# Interface changes in a minibinder against a bacterial nucleotidyltransferase substrate-binding protein-like protein

Target sequence: MNNPMRWKQRFENFTNAYQKLIMVVEYKNLKSDEIAKMALIQAFEFTFELVWKTLKDYMEEEGFEVNSPKAVLRQAYQANYISNGDVWMEALKKRNNTVHNYDASLMEETVNFIIDDFYPALKEWYLAFSERR

Starting binder sequence: SSSSSSSEEEAEEDLKELLRLFAAIMDMYAIYQQDLEEFDGDDDDDDDDEDDESSSSSSKSEIKFAMQMPARILKLMPLFMERLASMSASSSS

Structure prediction before any mutation:
């Protein structure tokens, strides 16, 4: 029977989505195009869901009992699986808030956070967990 | 004459880049939906519309969040279609 670890299978899904996120972040008109900004926020939401659930499954295999994104991120920081705890908690806050095309200043703030803070932290995490596979 | 040809190539490239952006989002949505169904689809969606206090404290709110994702994509799709229509209309002969 093939018993691949559940977190590794989710990590493969994350990896595929992350490749698409790179395409969105590198879109040449991202900073000047409202549709591209909305697309980036949507891509962020998909990617965040995949990463916190990958972390959840990894940590449950390690024996932790974590049942929410907040608990996962707190335990991941305490266990040194993520190093930028404030960035990851802000990402959770951004995920929980709805950012619509109706409020350009909130959209701009979220876009800047994703580009300047979350994407670099996510890349660092991705590289570290690629080595654990 | 080549400058006018260069302008047409830039407009066509911009359209292709927008289509690639949209395709990337739809691919990510498909990955997310497959992941949700594959790993979280059997979690207590057994129609306990009643508040079940014995279930894990935040899993119901996360399921509700996941159900909002189709609505968010539906808001984005018309904006892409409007932009594509606008780009087609301005490329008049």
């Amino acid at each position: 029977m093939n018993n691949p670890m559940r977190w590794k299978q989710r990590f493969e899904n994350f990896t595929n989505a992350y490749q698409k996120l790179i395409m969105v972040v590198e879109y040449k008109n991202l900073k000047s195009d409202e549709i591209a900004k909305m697309a980036l926020i949507q891509a962020f939401e998909f990617t965040f869901e995949l990463v916190w659930k990958t972390l959840k499954d990894y940590m449950e295999e390690e024996g932790f009992e974590v049942n929410s994104p907040k608990a996962v991120l707190r335990q991941a920081y305490q266990a040194n699986y993520i190093s930028n705890g404030d960035v990851w908690m802000e990402a959770l806050k951004k995920r929980n808030n709805t950012v619509h095309n109706y409020d350009a200043s909130l959209m701009e703030e979220t876009v800047n956070f994703i580009i300047d803070d979350f994407y670099p932290a996510l890349k660092e995490w991705y590289l570290a967990f690629s080595e654990r596979r | 004459s080549s400058s006018s040809s260069s302008s047409e190539e830039e407009a066509e490239e911009d359209l292709k880049e927008l289509l690639r952006l949209f395709a990337a989002i739809m691919d990510m949505y498909a990955i997310y939906q497959q992941d949700l169904e594959e790993f979280d689809g059997d979690d207590d969606d057994d129609d306990d519309d009643e508040d079940d206090e014995s279930s894990s404290s935040s899993s119901k709110s996360e399921i509700k969040f996941a159900m909002q994702m189709p609505a968010r994509i539906l808001k984005l799709m018309p904006l892409f279609m409007e932009r594509l229509a606008s780009m087609s209309a301005s490329s008049s002969s």

The site on the target, a nucleotidyltransferase substrate-binding protein-like protein, was largely helical. Hydrophobic residues, including I35, M38, A39, A43 and F46, were flanked by charged ones such as R10, K20, E45 and R95. The 93-residue binder covered this surface with two helices. All structures and binding changes here were computed rather than measured, and reflect how a model judged each variant's interface.

Each mutant was built from and compared with the reference, the best design so far, initially the starting binder. Below, residues belong to the binder unless assigned to the target.

## A24T, I25L and F39N

A24T, I25L and F39N, all in the first helix, left predicted binding about the same and were not kept. T24 added contact with target M23, and L25 reached target Q42 and F46. The smaller N39 lost target Q9, and the backbone hydrogen bond at that position moved from target R6 to R10. Gains and losses may have cancelled.

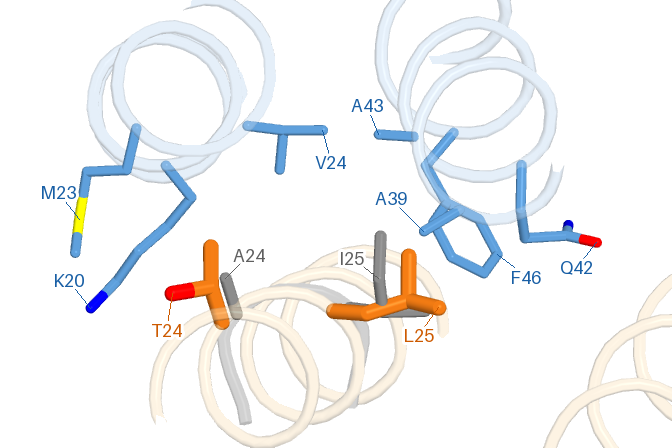
I25L and A24T near target K20, M23, Q42 and F46, with old side chains gray, new ones orange and target residues blue. In every panel, a dashed line is a polar contact in that particular model; the text counts only contacts that most of the models share.

## Y29F, F65H and L79F

With Y29F, F65H and L79F, the predicted effect was neutral, and the reference stood. F29 still met target F46, suggesting that the tyrosine hydroxyl was dispensable. In the second helix, H65 gave up target E49 but hydrogen-bonded to target R95, while F79 touched the same target I35 and M38 as the leucine had.

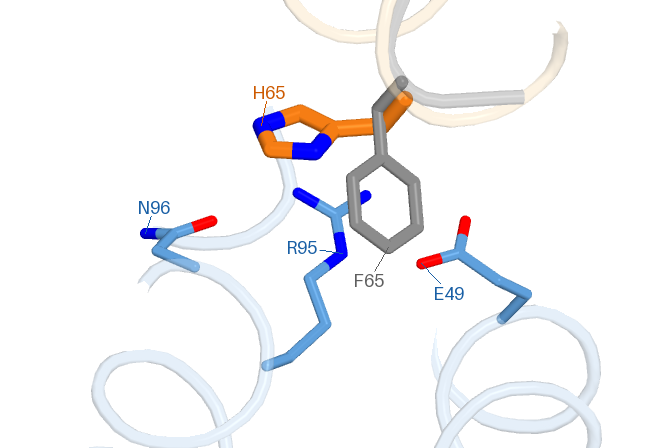
F65H beside target E49, R95 and N96.

## M28I, F39W and F80Y

M28I, F39W and F80Y gave a predicted loss and were discarded. I28 and W39 preserved their predecessors' contacts, but Y80 only grazed target I35, against which F80 had rested. A hydroxyl may suit that greasy patch poorly, though the contacts did not single out a cause.

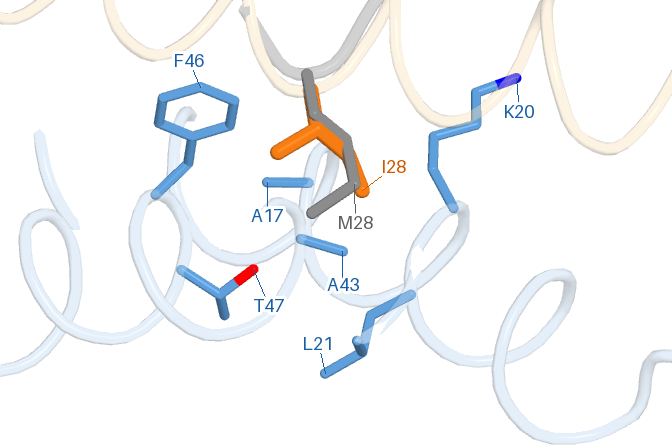
M28I among target A17, K20, L21, A43 and F46.

## A24L, M28L and F65Y

The mutant carrying A24L, M28L and F65Y was predicted to bind about as well as the reference, which it did not replace. L24 extended from target K20 to M23 and V24, whereas L28 lost target L21. Y65 lay against target E49 and R95, as the phenylalanine had. These hydrophobic and aromatic exchanges appeared tolerable together.

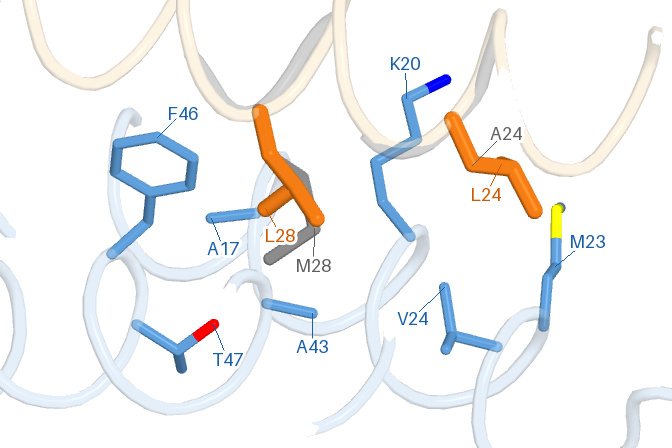
M28L and A24L near target K20, M23, V24 and F46.

## E17Y, D27P and F80L

The modelled interface deteriorated sharply with E17Y, D27P and F80L, and none was retained. Y17 added a hydrogen bond to the backbone of target M23, but P27 lost the salt bridge to target K20, and L80 scarcely reached target I35. Proline lacks the amide hydrogen a helix needs, so distortion might explain why nearby M28 and I31 also lost contacts.

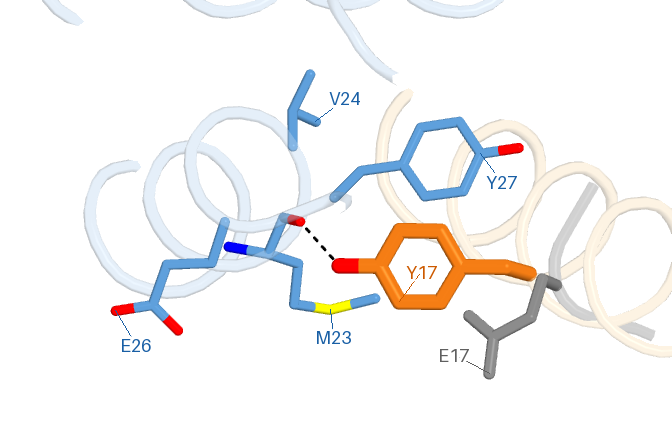
E17Y beside target M23, V24, E26 and Y27.

## E17A, F65V and R72K

E17A, F65V and R72K produced a predicted gain, and this mutant became the reference. A17 kept the contact with target Y27, and V65 added target V99 to E49 and R95. K72 retained the salt bridge to target E45 and gained a hydrogen bond to the backbone of target T98. Smaller side chains may have let the helices seat better, since A24 also reached target M23 and F80 target A39.

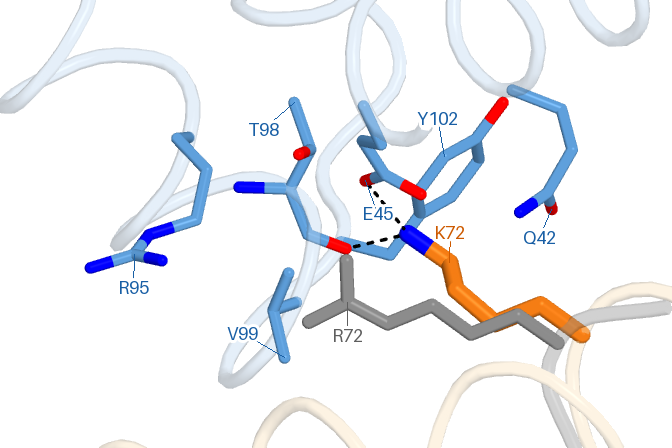
R72K near target Q42, E45, T98 and Y102.

## D14N, D35Y and E62R

Together, D14N, D35Y and E62R were predicted to weaken binding and were dropped. Each removed an acid paired with a basic target residue: D14 with K28, D35 with R10 and E62 with R95. Y35 leaned on target L50 and K53 but lost the hydrogen bond to target N13, and R62 found no lasting partner. Lost charge pairing was a plausible cause.

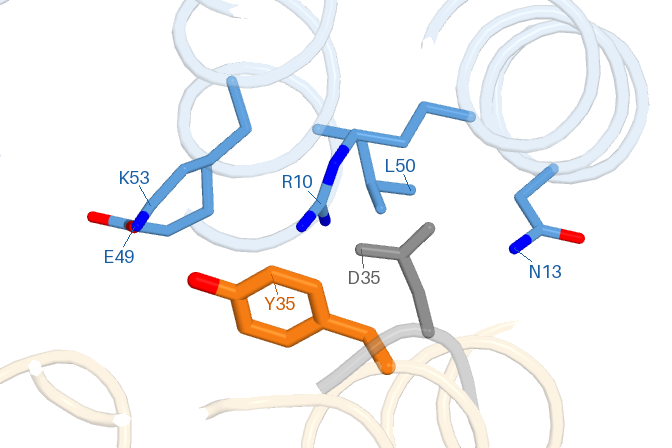
D35Y among target R10, N13, L50 and K53.

## R20E, L21M and D40Q

For R20E, L21M and D40Q, the predicted effect was negative, so the reference remained. Position 20 stayed marginal, and M21 reproduced the leucine's contacts with target V24, Y27, A36 and A39. The clearest difference was neutral Q40, which lost the aspartate's salt bridges to target R6, R10 and K53. That basic cluster probably favored an acid.

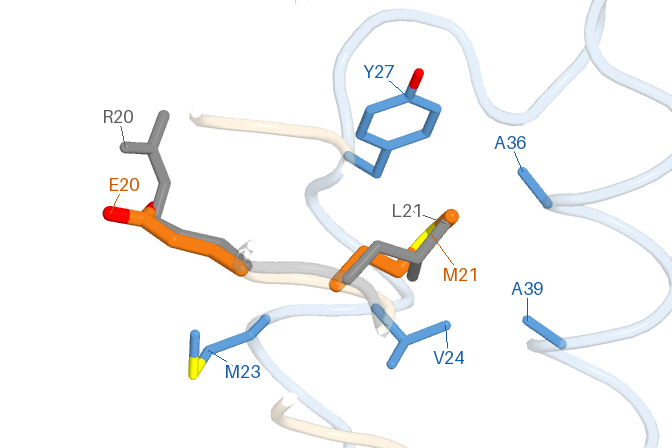
L21M and R20E near target M23, V24, Y27 and A36.

## D14K, E62D and F80P

The D14K, E62D and F80P mutant was predicted to bind worse and was set aside. The binder shifted, with K14 pairing with target D33 in place of the aspartate's partner, target K28. D62 kept its charge but lost target W52, P69 and R95, perhaps because it was too short. P80 lost target I35 and A39 and may have disturbed the second helix.

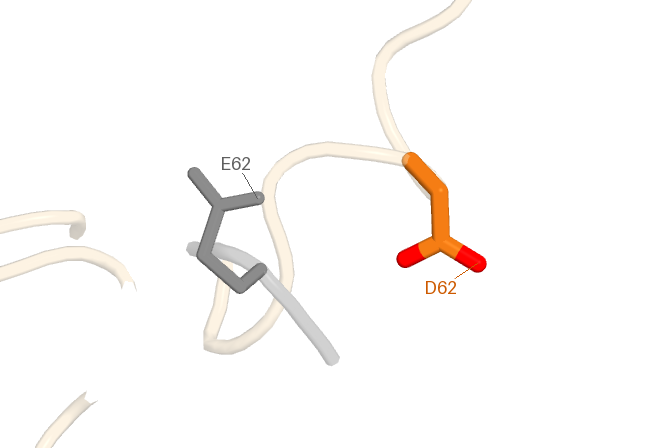
E62D, with the old binder laid onto the new pose and no target residue close enough to draw.

## I25A, I31V and R83Q

A large predicted loss followed I25A, I31V and R83Q, which were rejected. The binder could not be placed reliably, so the new contacts were unknown. Previously, I25 had covered target A39 and A43, I31 had met target N13, N16 and A17, and R83 had formed a salt bridge with target D33. Trimming all three may have removed too much support.

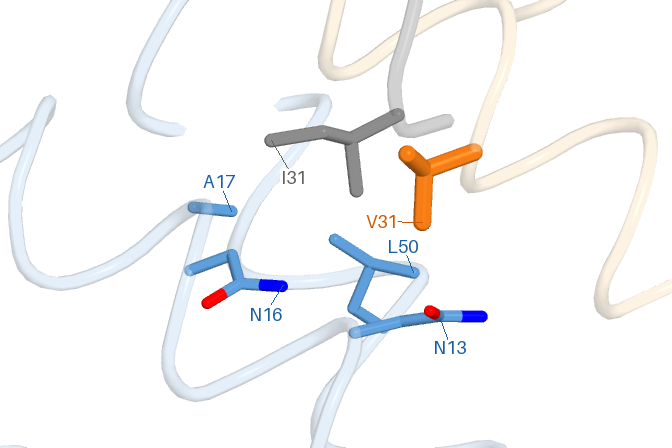
I31V, laid onto the earlier design's pose, near target N13, N16, A17 and L50.

## A17Y, M28V and I31S

A17Y, M28V and I31S were predicted to weaken binding greatly and were not adopted. Y17 hydrogen-bonded to the backbone of target M23, but V28 lost target L21 and A43, and polar S31 made none of the isoleucine's contacts. The binder moved, and L21 left target A36 and A39. Reduced hydrophobic bulk at neighboring turns may have unseated the first helix.

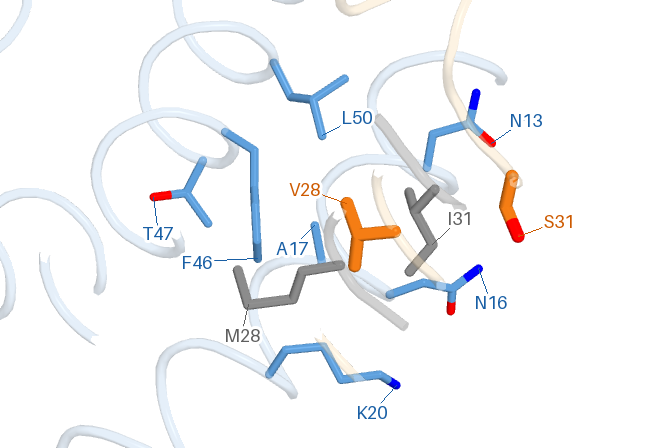
M28V and I31S near target N13, A17, K20 and F46.

## M28A, Y29H and M69I

Predicted binding was essentially unchanged by M28A, Y29H and M69I, and the reference was kept. A28 touched only target K20 and F46, and H29 stayed against target F46. I69 added target E49, V99 and a backbone hydrogen bond with target Q42 to the methionine's contacts. This may have compensated, but a large side chain at 28 was evidently not essential here.

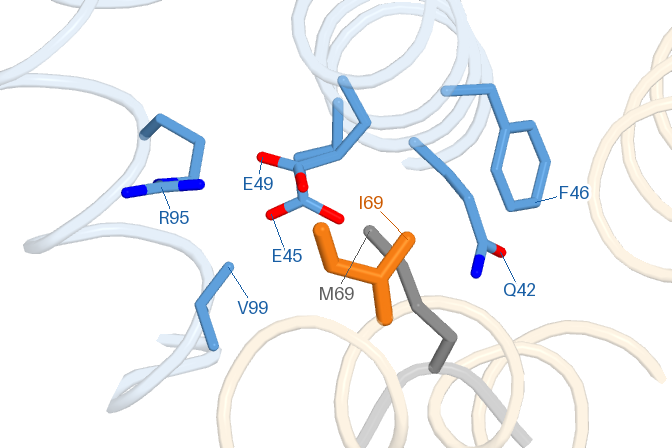
M69I among target Q42, E45, F46, E49 and V99.

## M28A, Y29H and F39N

When M28A and Y29H were combined with F39N, the modelled interface deteriorated, and the mutant was discarded. A28 and H29 behaved as before, while N39 kept target R10 but lost target R6 and Q9. Because F39N had been tolerated in another combination, the result could reflect accumulated losses, the absence of I69, or both.

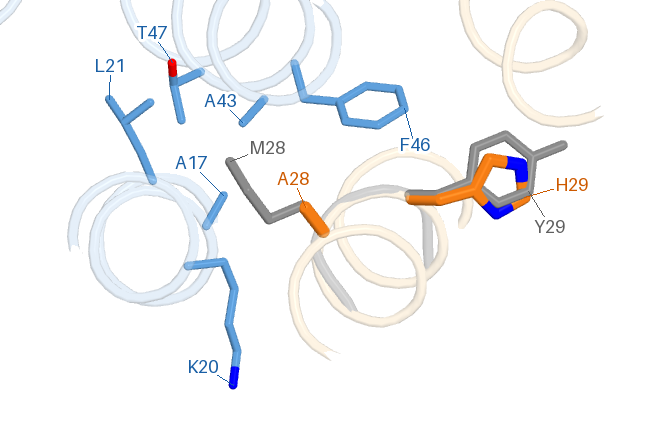
M28A and Y29H near target K20, L21, A43 and F46.

## L21F, F39E and L76E

L21F, F39E and L76E had a negative predicted effect and were not carried forward. F21 gained target L30 as the binder shifted. E39 formed salt bridges with target R10 and K53, but D40 lost its own to target R6 and R10, suggesting competition between adjacent acids. E76 left target M38 and A39 for I35, bringing a charge to a hydrophobic surface.

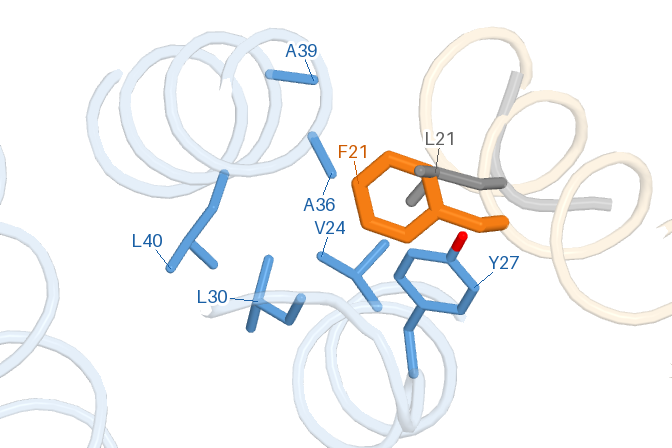
L21F among target V24, Y27, L30, A36 and A39.

## L18F, A24T and S59R

The combination of L18F, A24T and S59R was predicted to strengthen binding and became the reference. L18 had only brushed target Y27, whereas F18 rested against target I35. T24 met target K20 instead of M23, and position 59 had no persistent partner before or after. The added hydrophobic contact of F18 was a plausible contributor, although no mutant isolated it and several contacts elsewhere were lost.

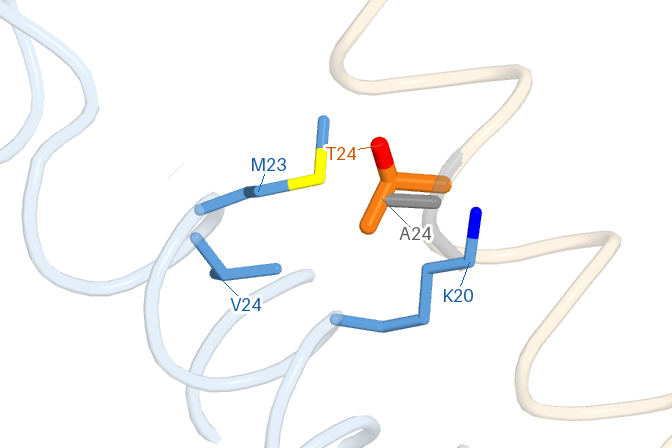
A24T beside target K20, M23 and V24.

## D14Q, T24W and Y32N

With D14Q, T24W and Y32N, the binder was predicted to bind far worse, and the reference stood. No dependable arrangement of the complex emerged. The changes removed the acid facing target K28 and the ring lying against target F46 and E49, and tryptophan may have crowded target K20. Their separate effects could not be resolved.

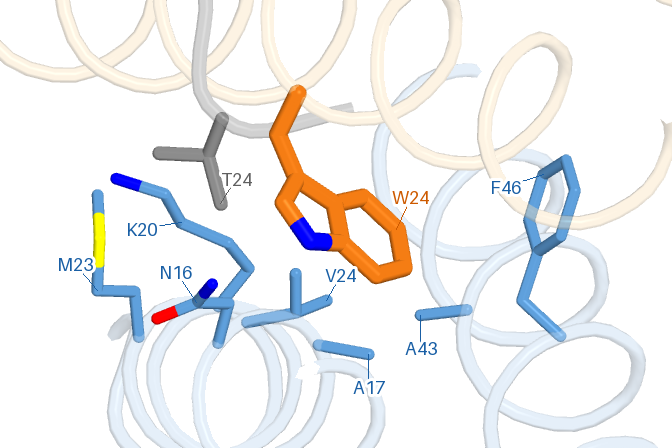
T24W near target N16, K20, M23 and V24.

## T24E, E62M and R83F

T24E, E62M and R83F brought a large predicted loss and were rejected. E24 gained a salt bridge to target K20, but M62 lost the one to target R95 and only skimmed target E49 and K53. F83 lost both target D33 and I35. The new charge pair apparently could not offset the loosening of both ends of the second helix.

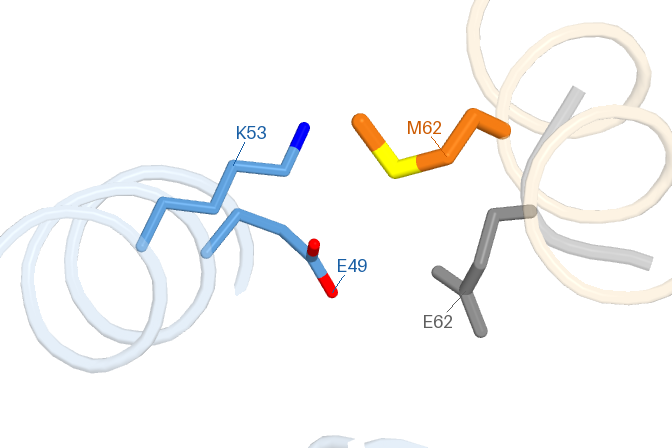
E62M near target E49 and K53, with the old binder laid onto the new pose.

## The final design

The best design carried E17A, L18F, A24T, S59R, F65V and R72K. Its interface was modelled with confidence, and it was predicted to bind far better than the starting binder.

Final sequence: SSSSSSSEEEAEEDLKAFLRLFATIMDMYAIYQQDLEEFDGDDDDDDDDEDDESSSSSRKSEIKVAMQMPAKILKLMPLFMERLASMSASSSS

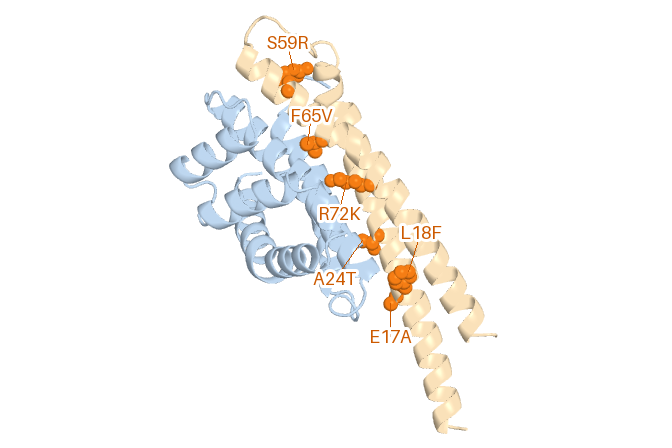
The final complex, with the target pale blue, the binder pale orange and side chains differing from the start as orange spheres.

## What the predictions favored

Because changes came in threes, these preferences remain inferences. The predictions favored a hydrophobic center: L21 and I25 over target V24, A36 and A39; I31 against target A17; M28, Y32 and M69 around target F46; and F18, L76, L79 and F80 over target I35 and M38. At one end, F39 lay against target R6, Q9 and R10.

Around this center, they favored complementary charges: D14 for target K28, D27 for K20, D35 and D40 for R10, K72 for E45 and R83 for D33. Glutamate at 62 reached target R95, whereas arginine, aspartate and methionine did not. Positions 29 and 65 were more permissive, and position 28 tolerated leucine or, in one combination, alanine.

Changes to avoid, on this evidence, were helical prolines, removal of these salt bridges, a charge at 76, smaller residues at 31 and replacement of F80. Tyrosine at 17, tryptophan or glutamate at 24, and β-branched residues at 28 also appeared only in mutants predicted to bind worse.